# Editing a minibinder against a halobacterial PIN domain

The surface this binder covers on its target, a PIN domain-containing protein from Halobacteria, has three parts: a helical face, a pair of strands and the loops around them. The 66-residue binder spreads three helices across it and pairs one short strand with both target strands. The structures and binding effects here are a model's presumably reasonable guesses, not measurements.

Target: MMSIMNRLERLSKVDHGQLPNFHITDHVLAETLNLILNKGNHQKATQTMDLLIKGSHFQLQHTPKTDFNSTQALFRRYSYLSFIDATIVAYMQRTGIEYLYSFDDDFDSMEGVTRINSAIDPR

Starting binder: MTKEQEEFIKAVFDDSVTKEEFKKAFEKGLKKEIEAVKKSGISGNVIFSLPMLLYLLKKILEDLKN

Backbone model:
């Protein structure tokens, strides 16, 4: 695994304007679009889909079959996790994504998850 | 429905917002959020929970109306 110093050096040499990358899983996308559609507006659901997928600002992460066992284990272990949240945590643990944007402080007890909310909800 | 879901749906179904206005506001609002996250010291991968994504989208739509 690349060391912290090597990652910092790489960033400083290649792209000093590097911005954080925002990710959503396919499950989060699906629930967002189904919510809009279930309230009776296919056009707005399609518009939202295009903004989330076709814009270069969100990276859509397809949850692989290989995450299913770990997702089940997380869902069984943590009574406060939804299945969608379990897929997110499984994805983070496999890929090493450290930061989760969430209002839910139940995640603060979870290894491998650093919860952030200050940029959206400063309180 | 959760509070975040209810507030997002109310903002999305406000018919005063055109497709082009929403697209422009989304691009501007997302850029603003990315810069705020960078300013807080985060320069890597961030994944969104469902409620947080809905909150961001709602805030973008609300800012457009103001």
């Amino acid at each position: 695994m690349m060391s912290i110093m090597n990652r910092l050096e790489r960033l400083s040499k290649v792209d000093h304007g590097q911005l954080p990358n925002f990710h959503i899983t396919d499950h989060v996308l699906a629930e967002t679009l189904n919510l809009i559609l279930n309230k009776g507006n296919h056009q707005k659901a399609t518009q939202t889909m295009d903004l989330l997928i076709k814009g270069s600002h969100f990276q859509l992460q397809h949850t692989p079959k290989t995450d299913f066992n770990s997702t089940q284990a997380l869902f069984r272990r943590y009574s406060y996790l939804s299945f969608i949240d379990a897929t997110i945590v499984a994805y983070m643990q496999r890929t090493g994504i450290e930061y989760l944007y969430s209002f839910d402080d139940d995640f603060d007890s979870m290894e491998g998850v650093t919860r952030i909310n200050s940029a959206i909800d400063p309180r | 429905m959760t509070k975040e879901q209810e507030e997002f749906i109310k903002a999305v179904f406000d018919d005063s917002v055109t497709k082009e206005e929403f697209k422009k506001a989304f691009e501007k609002g997302l850029k603003k959020e990315i810069e705020a996250v960078k300013k807080s010291g985060i320069s890597g991968n961030v994944i969104f929970s469902l409620p947080m994504l809905l909150y961001l989208l709602k805030k973008i739509l609300e800012d457009l109306k103001n």

Every edit is made in the binder. Each mutant is built on, and compared with, the best design so far, called the reference.

## 1. Position 34

Q: Which way does binding move with p.Ile34Lys?

A: Upward, the model predicts. Lysine keeps isoleucine's contacts with target Leu19, Pro20 and Phe22 and adds a hydrogen bond to the target's His57 backbone. Its long stem and polar tip seem to suit both jobs. This becomes the reference.

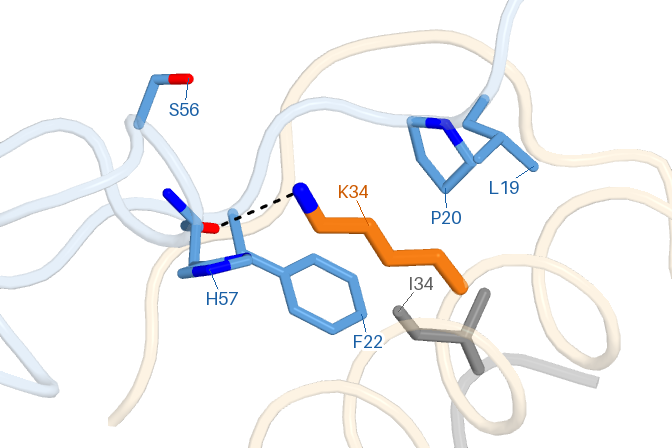
p.Ile34Lys near target Leu19, Pro20, Phe22 and His57, with the old side chain gray, the new one orange and target residues blue. These views use one predicted model apiece and draw its polar contacts as dashes; only those that persist from model to model count as bonds in the text.

## 2. Position 52

Q: Would p.Met52Ala bind better or worse than the reference?

A: About the same, by prediction. Methionine in helix 3 touches target Tyr101, Ser102, Phe103 and Asn117, while alanine reaches only Tyr101. The other contacts appear dispensable. The reference stays.

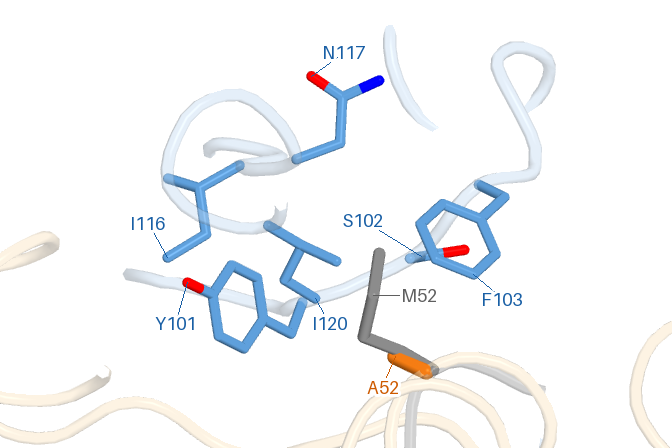
p.Met52Ala beside target Tyr101, Ser102, Phe103 and Asn117.

## 3. Position 47

Q: Is p.Ile47Lys a tighter or looser binder?

A: Looser, as modelled. This strand residue keeps its backbone pairing and gains a hydrogen bond to target Gln61, but leaves target Ile97 and Leu100. A charge probably sits poorly in this greasy pocket.

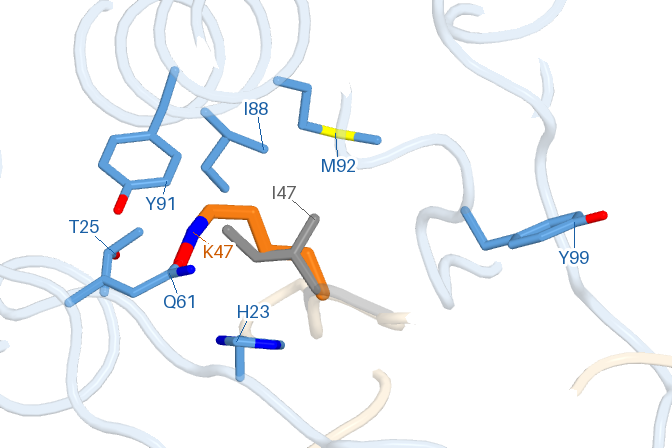
p.Ile47Lys among target His23, Gln61, Ile88 and Met92.

## 4. Position 42

Q: Does p.Ile42Ala outperform the reference?

A: No, predicted performance is on par. Alanine still meets target Tyr99 and Ile116, so this loop position seems to need little bulk. The edit is left behind.

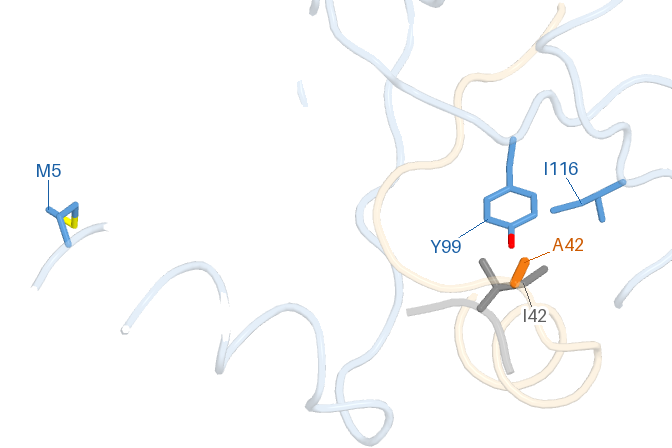
p.Ile42Ala next to target Tyr99 and Ile116.

## 5. Position 49

Q: Where does p.Ser49Pro take binding?

A: Sharply downward in the prediction. Serine, just past the binder's strand, hydrogen-bonds to the backbone of target Tyr101. Proline loses those bonds and lies against target Val28, Ile88 and Leu100 as the pose shifts. Its lack of a backbone NH is a likely cause.

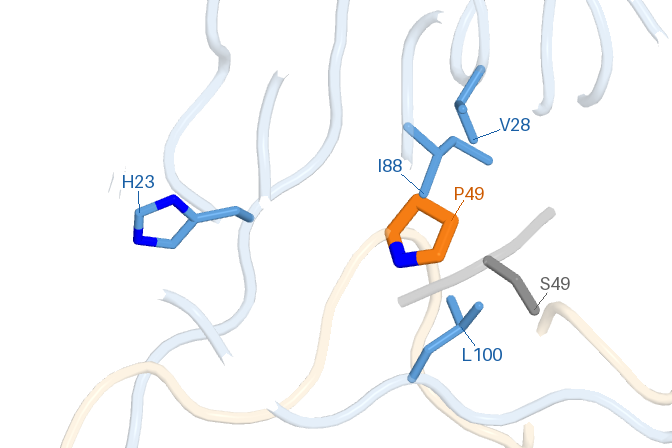
p.Ser49Pro near target Val28, Ile88 and Leu100, with the old binder laid onto the new pose.

## 6. Position 34 again

Q: Should I expect better or worse binding from p.Lys34Trp?

A: Worse, says the model. Tryptophan keeps only target Phe22, giving up Leu19, Pro20 and the His57 hydrogen bond. Binder Gly44 also loses its pairing with target Asn21. The ring may be too broad for a site that accepts isoleucine and lysine.

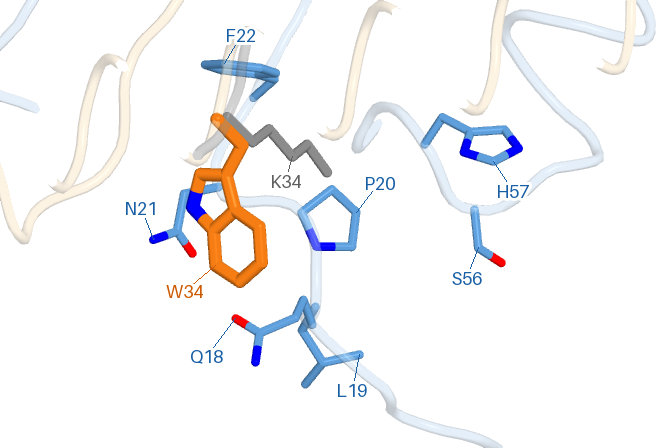
p.Lys34Trp with target Leu19, Pro20, Phe22 and His57.

## 7. Position 4

Q: Does p.Glu4Tyr tighten or loosen binding?

A: Neither; computed affinity roughly matches the reference, which stays. Both side chains rest against target Phe103 from helix 1, and an aromatic partner brings no evident advantage.

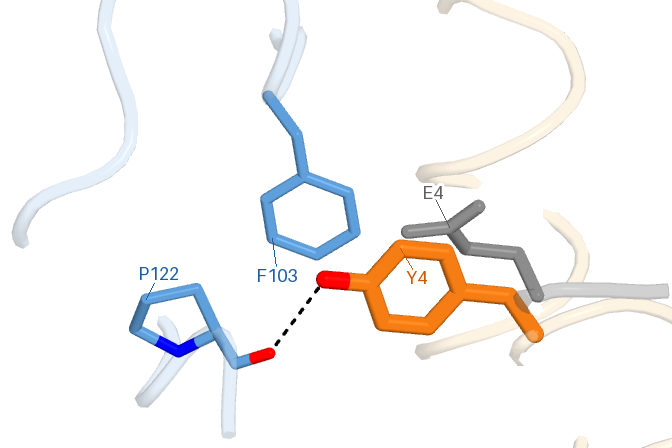
p.Glu4Tyr beside target Phe103 and Pro122.

## 8. Position 42 again

Q: Is it fair to say p.Ile42Leu beats the reference?

A: No, the two are predicted to be level. Leucine touches target Tyr99 and Ile116, as isoleucine and alanine do, suggesting that shape matters little here. Isoleucine stays.

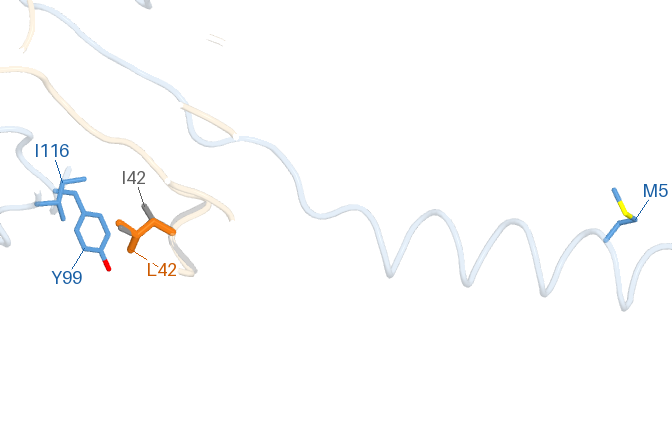
p.Ile42Leu next to target Tyr99 and Ile116.

## 9. Position 13

Q: In which direction does p.Phe13Leu push binding?

A: Upward, as computed. At the end of helix 1, phenylalanine contacts target Ile36, Lys39 and Asn41, whereas leucine settles against Gly40 and Lys44. Binder Asp15 gains a salt bridge to target Lys44, perhaps because the smaller residue allows a closer fit. This is the new reference.

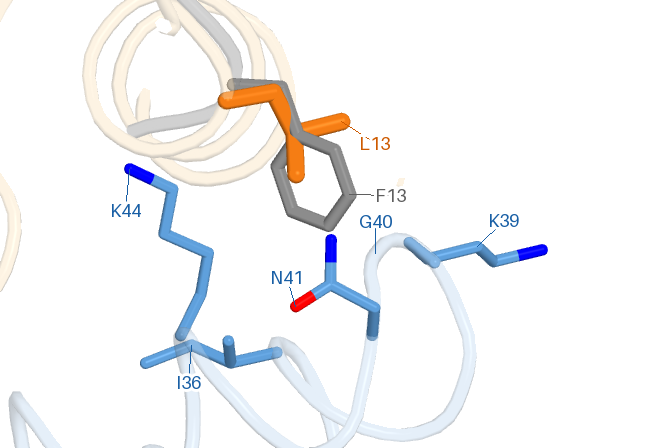
p.Phe13Leu among target Ile36, Lys39, Gly40, Asn41 and Lys44.

## 10. Positions 53, 54 and 56

Q: Would p.Leu53Ala/p.Leu54His/p.Leu56Tyr be a better or worse binder to order?

A: Worse, going by the prediction. In helix 3, Ala53 loses leucine's hold on target Leu52 and Phe58, although His54 adds a hydrogen bond to target Thr32 and Tyr56 leans on Phe58. Lost hydrophobic packing is a plausible cause, but no edit is isolated.

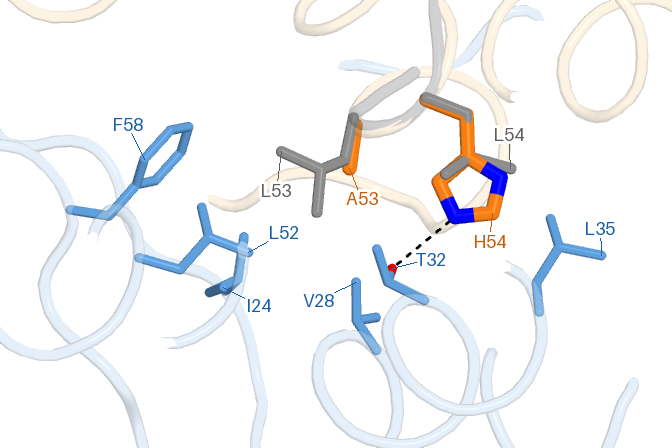
p.Leu53Ala and p.Leu54His near target Val28, Thr32, Leu52 and Phe58.

## 11. Position 1

Q: Against the reference, is p.Met1Trp tighter or looser?

A: Looser, in the model. Both residues lie on target Leu35 and Lys39, and the binder even gains contacts elsewhere. The contacts don't explain this drop.

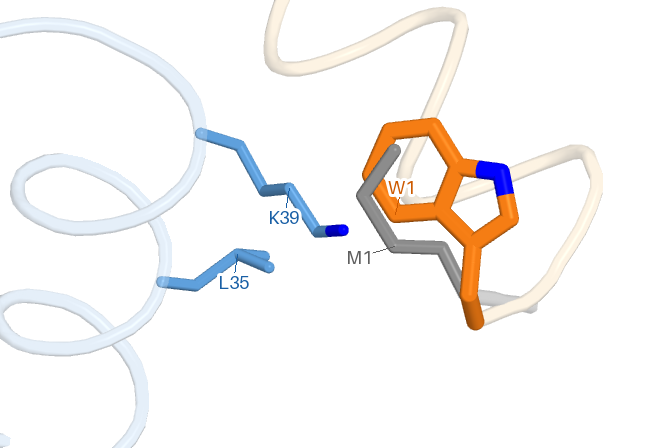
p.Met1Trp beside target Leu35 and Lys39.

## 12. Position 57

Q: Does p.Leu57Arg come out ahead?

A: No, it is predicted to fall far behind. Leucine only grazes target Thr48, and arginine hydrogen-bonds to it. However, binder Leu50 and Leu54 lose target Val28 and Thr32, respectively. The long, charged side chain may unseat helix 3.

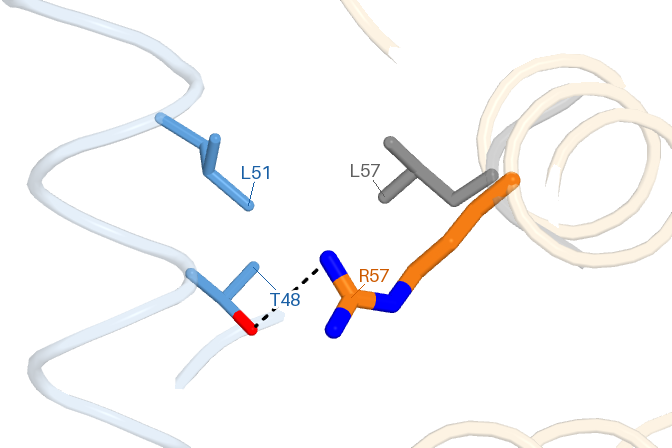
p.Leu57Arg near target Thr48 and Leu51.

## 13. Positions 38, 40 and 53

Q: How does binding move with p.Lys38Glu/p.Ser40Asn/p.Leu53Lys?

A: Steeply downward, the model says. Glu38 loses lysine's hydrogen bond to the target's Gly17 backbone, and Asn40 merely brushes target Ile120 and Asp121. Lys53 trades packing against target Leu52 and Phe58 for a hydrogen bond to Thr32. Removing Leu53 is again suspect, though the edits can't be separated.

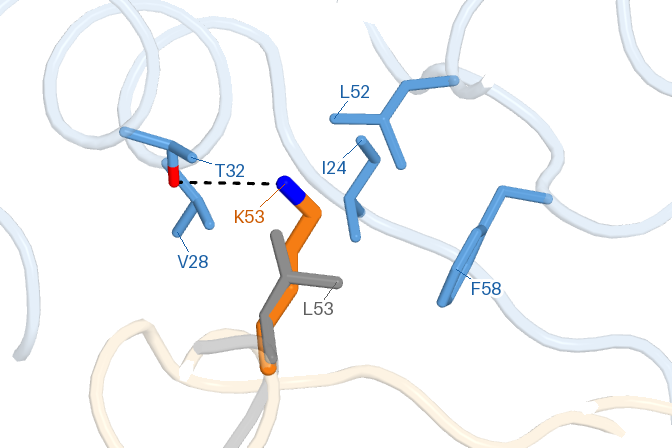
p.Leu53Lys among target Thr32, Leu52 and Phe58.

## 14. Positions 22, 27 and 47

Q: Is p.Phe22His/p.Glu27Ser/p.Ile47Leu likely to bind better or worse?

A: Neither; the prediction is about equal and the reference stays. In helix 2, His22 and Ser27 have only faint contact with target Leu51 and His57, respectively. Leu47 keeps the strand pairing and target Ile88, Met92 and Leu100, consistent with a pocket that prefers hydrophobic residues.

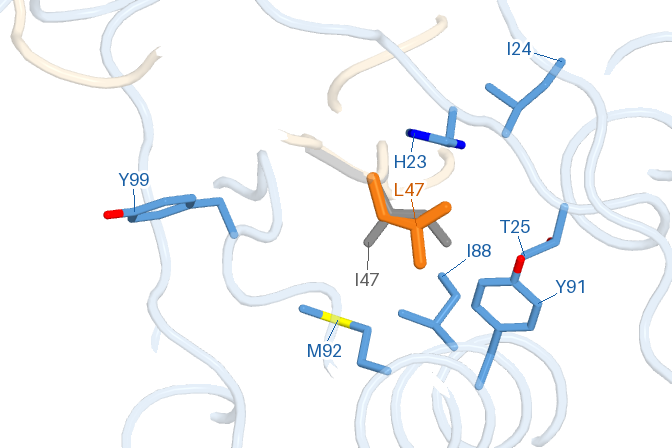
p.Ile47Leu with target His23, Thr25, Ile88 and Met92.

## 15. Positions 19, 33 and 56

Q: Does p.Lys19Tyr/p.Glu33Gln/p.Leu56Phe bind more tightly or more loosely?

A: More tightly, by prediction. Tyr19 keeps lysine's contact with target Gln47. Gln33 still hydrogen-bonds to target Tyr101 and swaps a bond to Ser118 for one to the Asp121 backbone. Gln33 and Phe56 both reach target Ile120, while binder Lys32 picks up target Arg123. A better grip on the target's tail may explain the gain, though no single edit can claim it. All three join the reference.

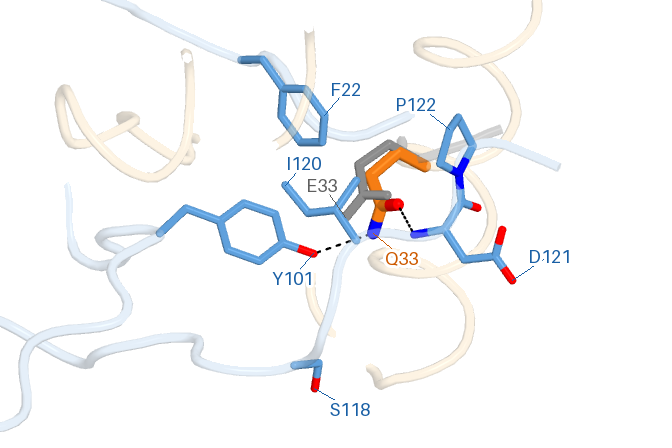
p.Glu33Gln near target Phe22, Tyr101, Ile120 and Asp121.

## 16. Position 43

Q: Does p.Ser43Leu do better than the reference?

A: No, it is modelled as on par and is not kept. Both residues only skim target Pro20 from a binder loop, so the added hydrophobic surface probably goes unused.

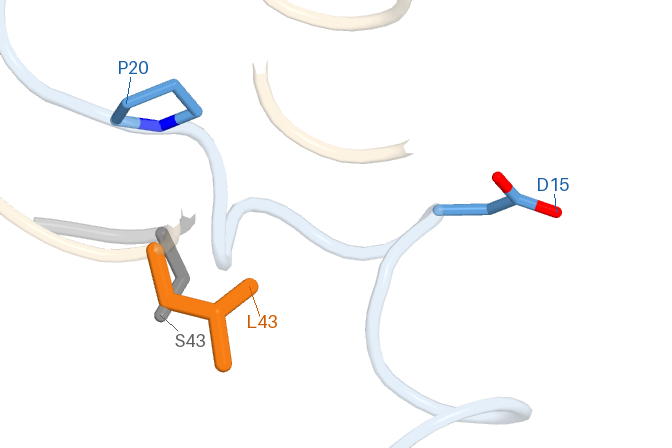
p.Ser43Leu near target Asp15 and Pro20.

## 17. Positions 32, 37 and 57

Q: Does binding rise or fall with p.Lys32Leu/p.Val37Ile/p.Leu57Ile?

A: It stays flat in the model, so the reference holds. Leu32 lets go of target Arg123, Ile37 keeps valine's contacts with target Pro20, Phe22 and Tyr101, and Ile57 remains at the fringe of target Thr48. Several contacts with the target's tail vanish, so they may be less important than they look.

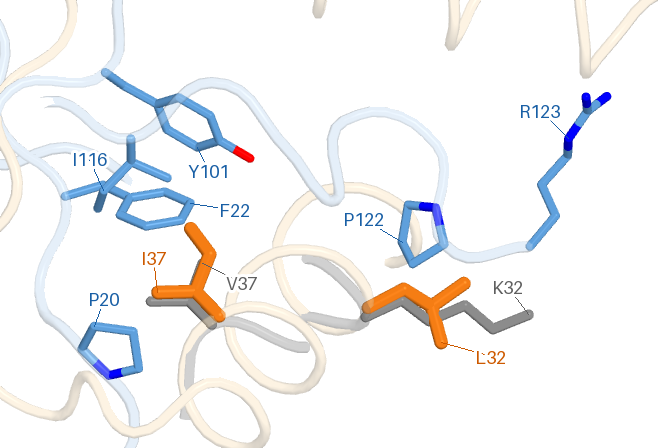
p.Val37Ile and p.Lys32Leu with target Pro20, Phe22, Tyr101 and Arg123.

## 18. Positions 5, 17 and 33

Q: If I order p.Gln5Arg/p.Val17Leu/p.Glu33Gln's follow-up p.Gln33Thr as one triple mutant, should I expect better or worse binding?

A: Worse, as computed. Arg5 adds a salt bridge to target Glu31, and Leu17, like valine, hardly meets target Lys44. Thr33 loses the hydrogen bonds to target Tyr101 and Asp121, and binder Lys34 loses its bond to target His57. Threonine may be too short, though it is never tested alone.

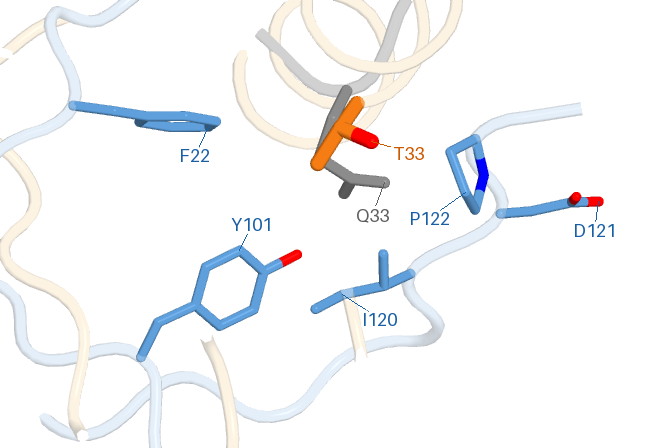
p.Gln33Thr near target Phe22, Tyr101, Ile120 and Asp121.

## 19. Position 59

Q: Is p.Lys59Ala tighter or looser than the reference?

A: Neither; expected affinity is about the same, and lysine stays. Alanine also touches target Pro122 from helix 3, so the charged tip seems to add little.

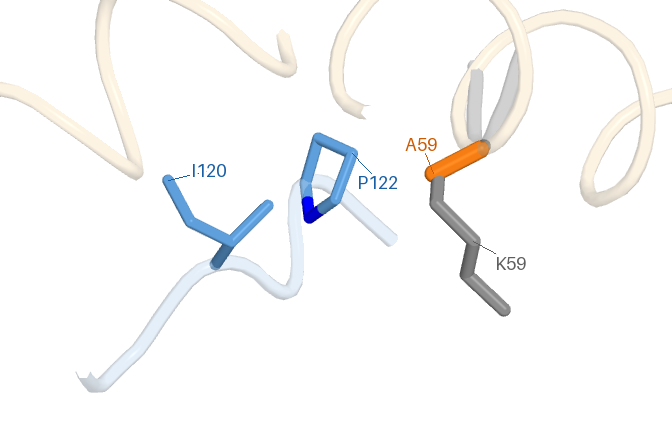
p.Lys59Ala beside target Ile120 and Pro122.

## What the target wants

The best design is mutant 15, carrying p.Phe13Leu/p.Lys19Tyr/p.Glu33Gln/p.Ile34Lys/p.Leu56Phe. It is predicted to bind far better than the start, with a confidently modelled interface.

Final binder: MTKEQEEFIKAVLDDSVTYEEFKKAFEKGLKKQKEAVKKSGISGNVIFSLPMLLYFLKKILEDLKN

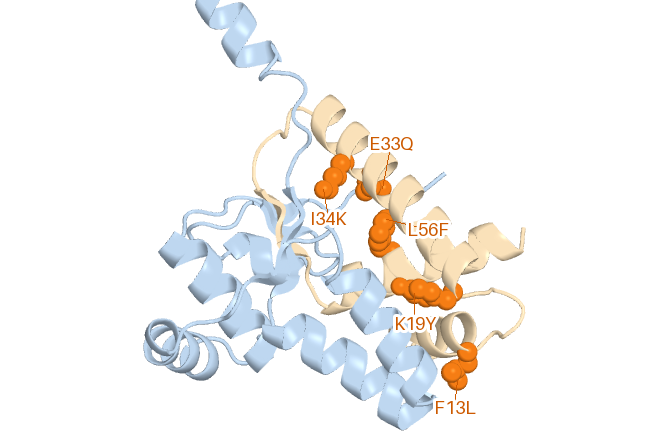
The final complex, with the target pale blue, the binder pale orange and side chains that differ from the start as orange spheres.

The predictions favor intact backbone pairing from binder Gly44 to Ser49, with isoleucine or probably leucine at 47 facing target Ile88, Met92 and Leu100. Binder Phe26, Leu30 and Phe48, never edited, cover target Phe58. Leu53 joins them and seems worth keeping, although it is only changed in combinations.

Around that core, the model prefers binder Lys34, which both packs and hydrogen-bonds, and leucine over phenylalanine at 13. Tyr19, Gln33 and Phe56 are favored as a set, and position 33 appears to want a polar side chain long enough to bond to target Tyr101. Binder positions 4, 42, 43, 52 and 59 tolerate the substitutions tried.

The predictions argue against proline at binder position 49, a positive charge at 47 or 57, and tryptophan at 1 or 34. A new hydrogen bond seems a poor trade when it costs hydrophobic packing.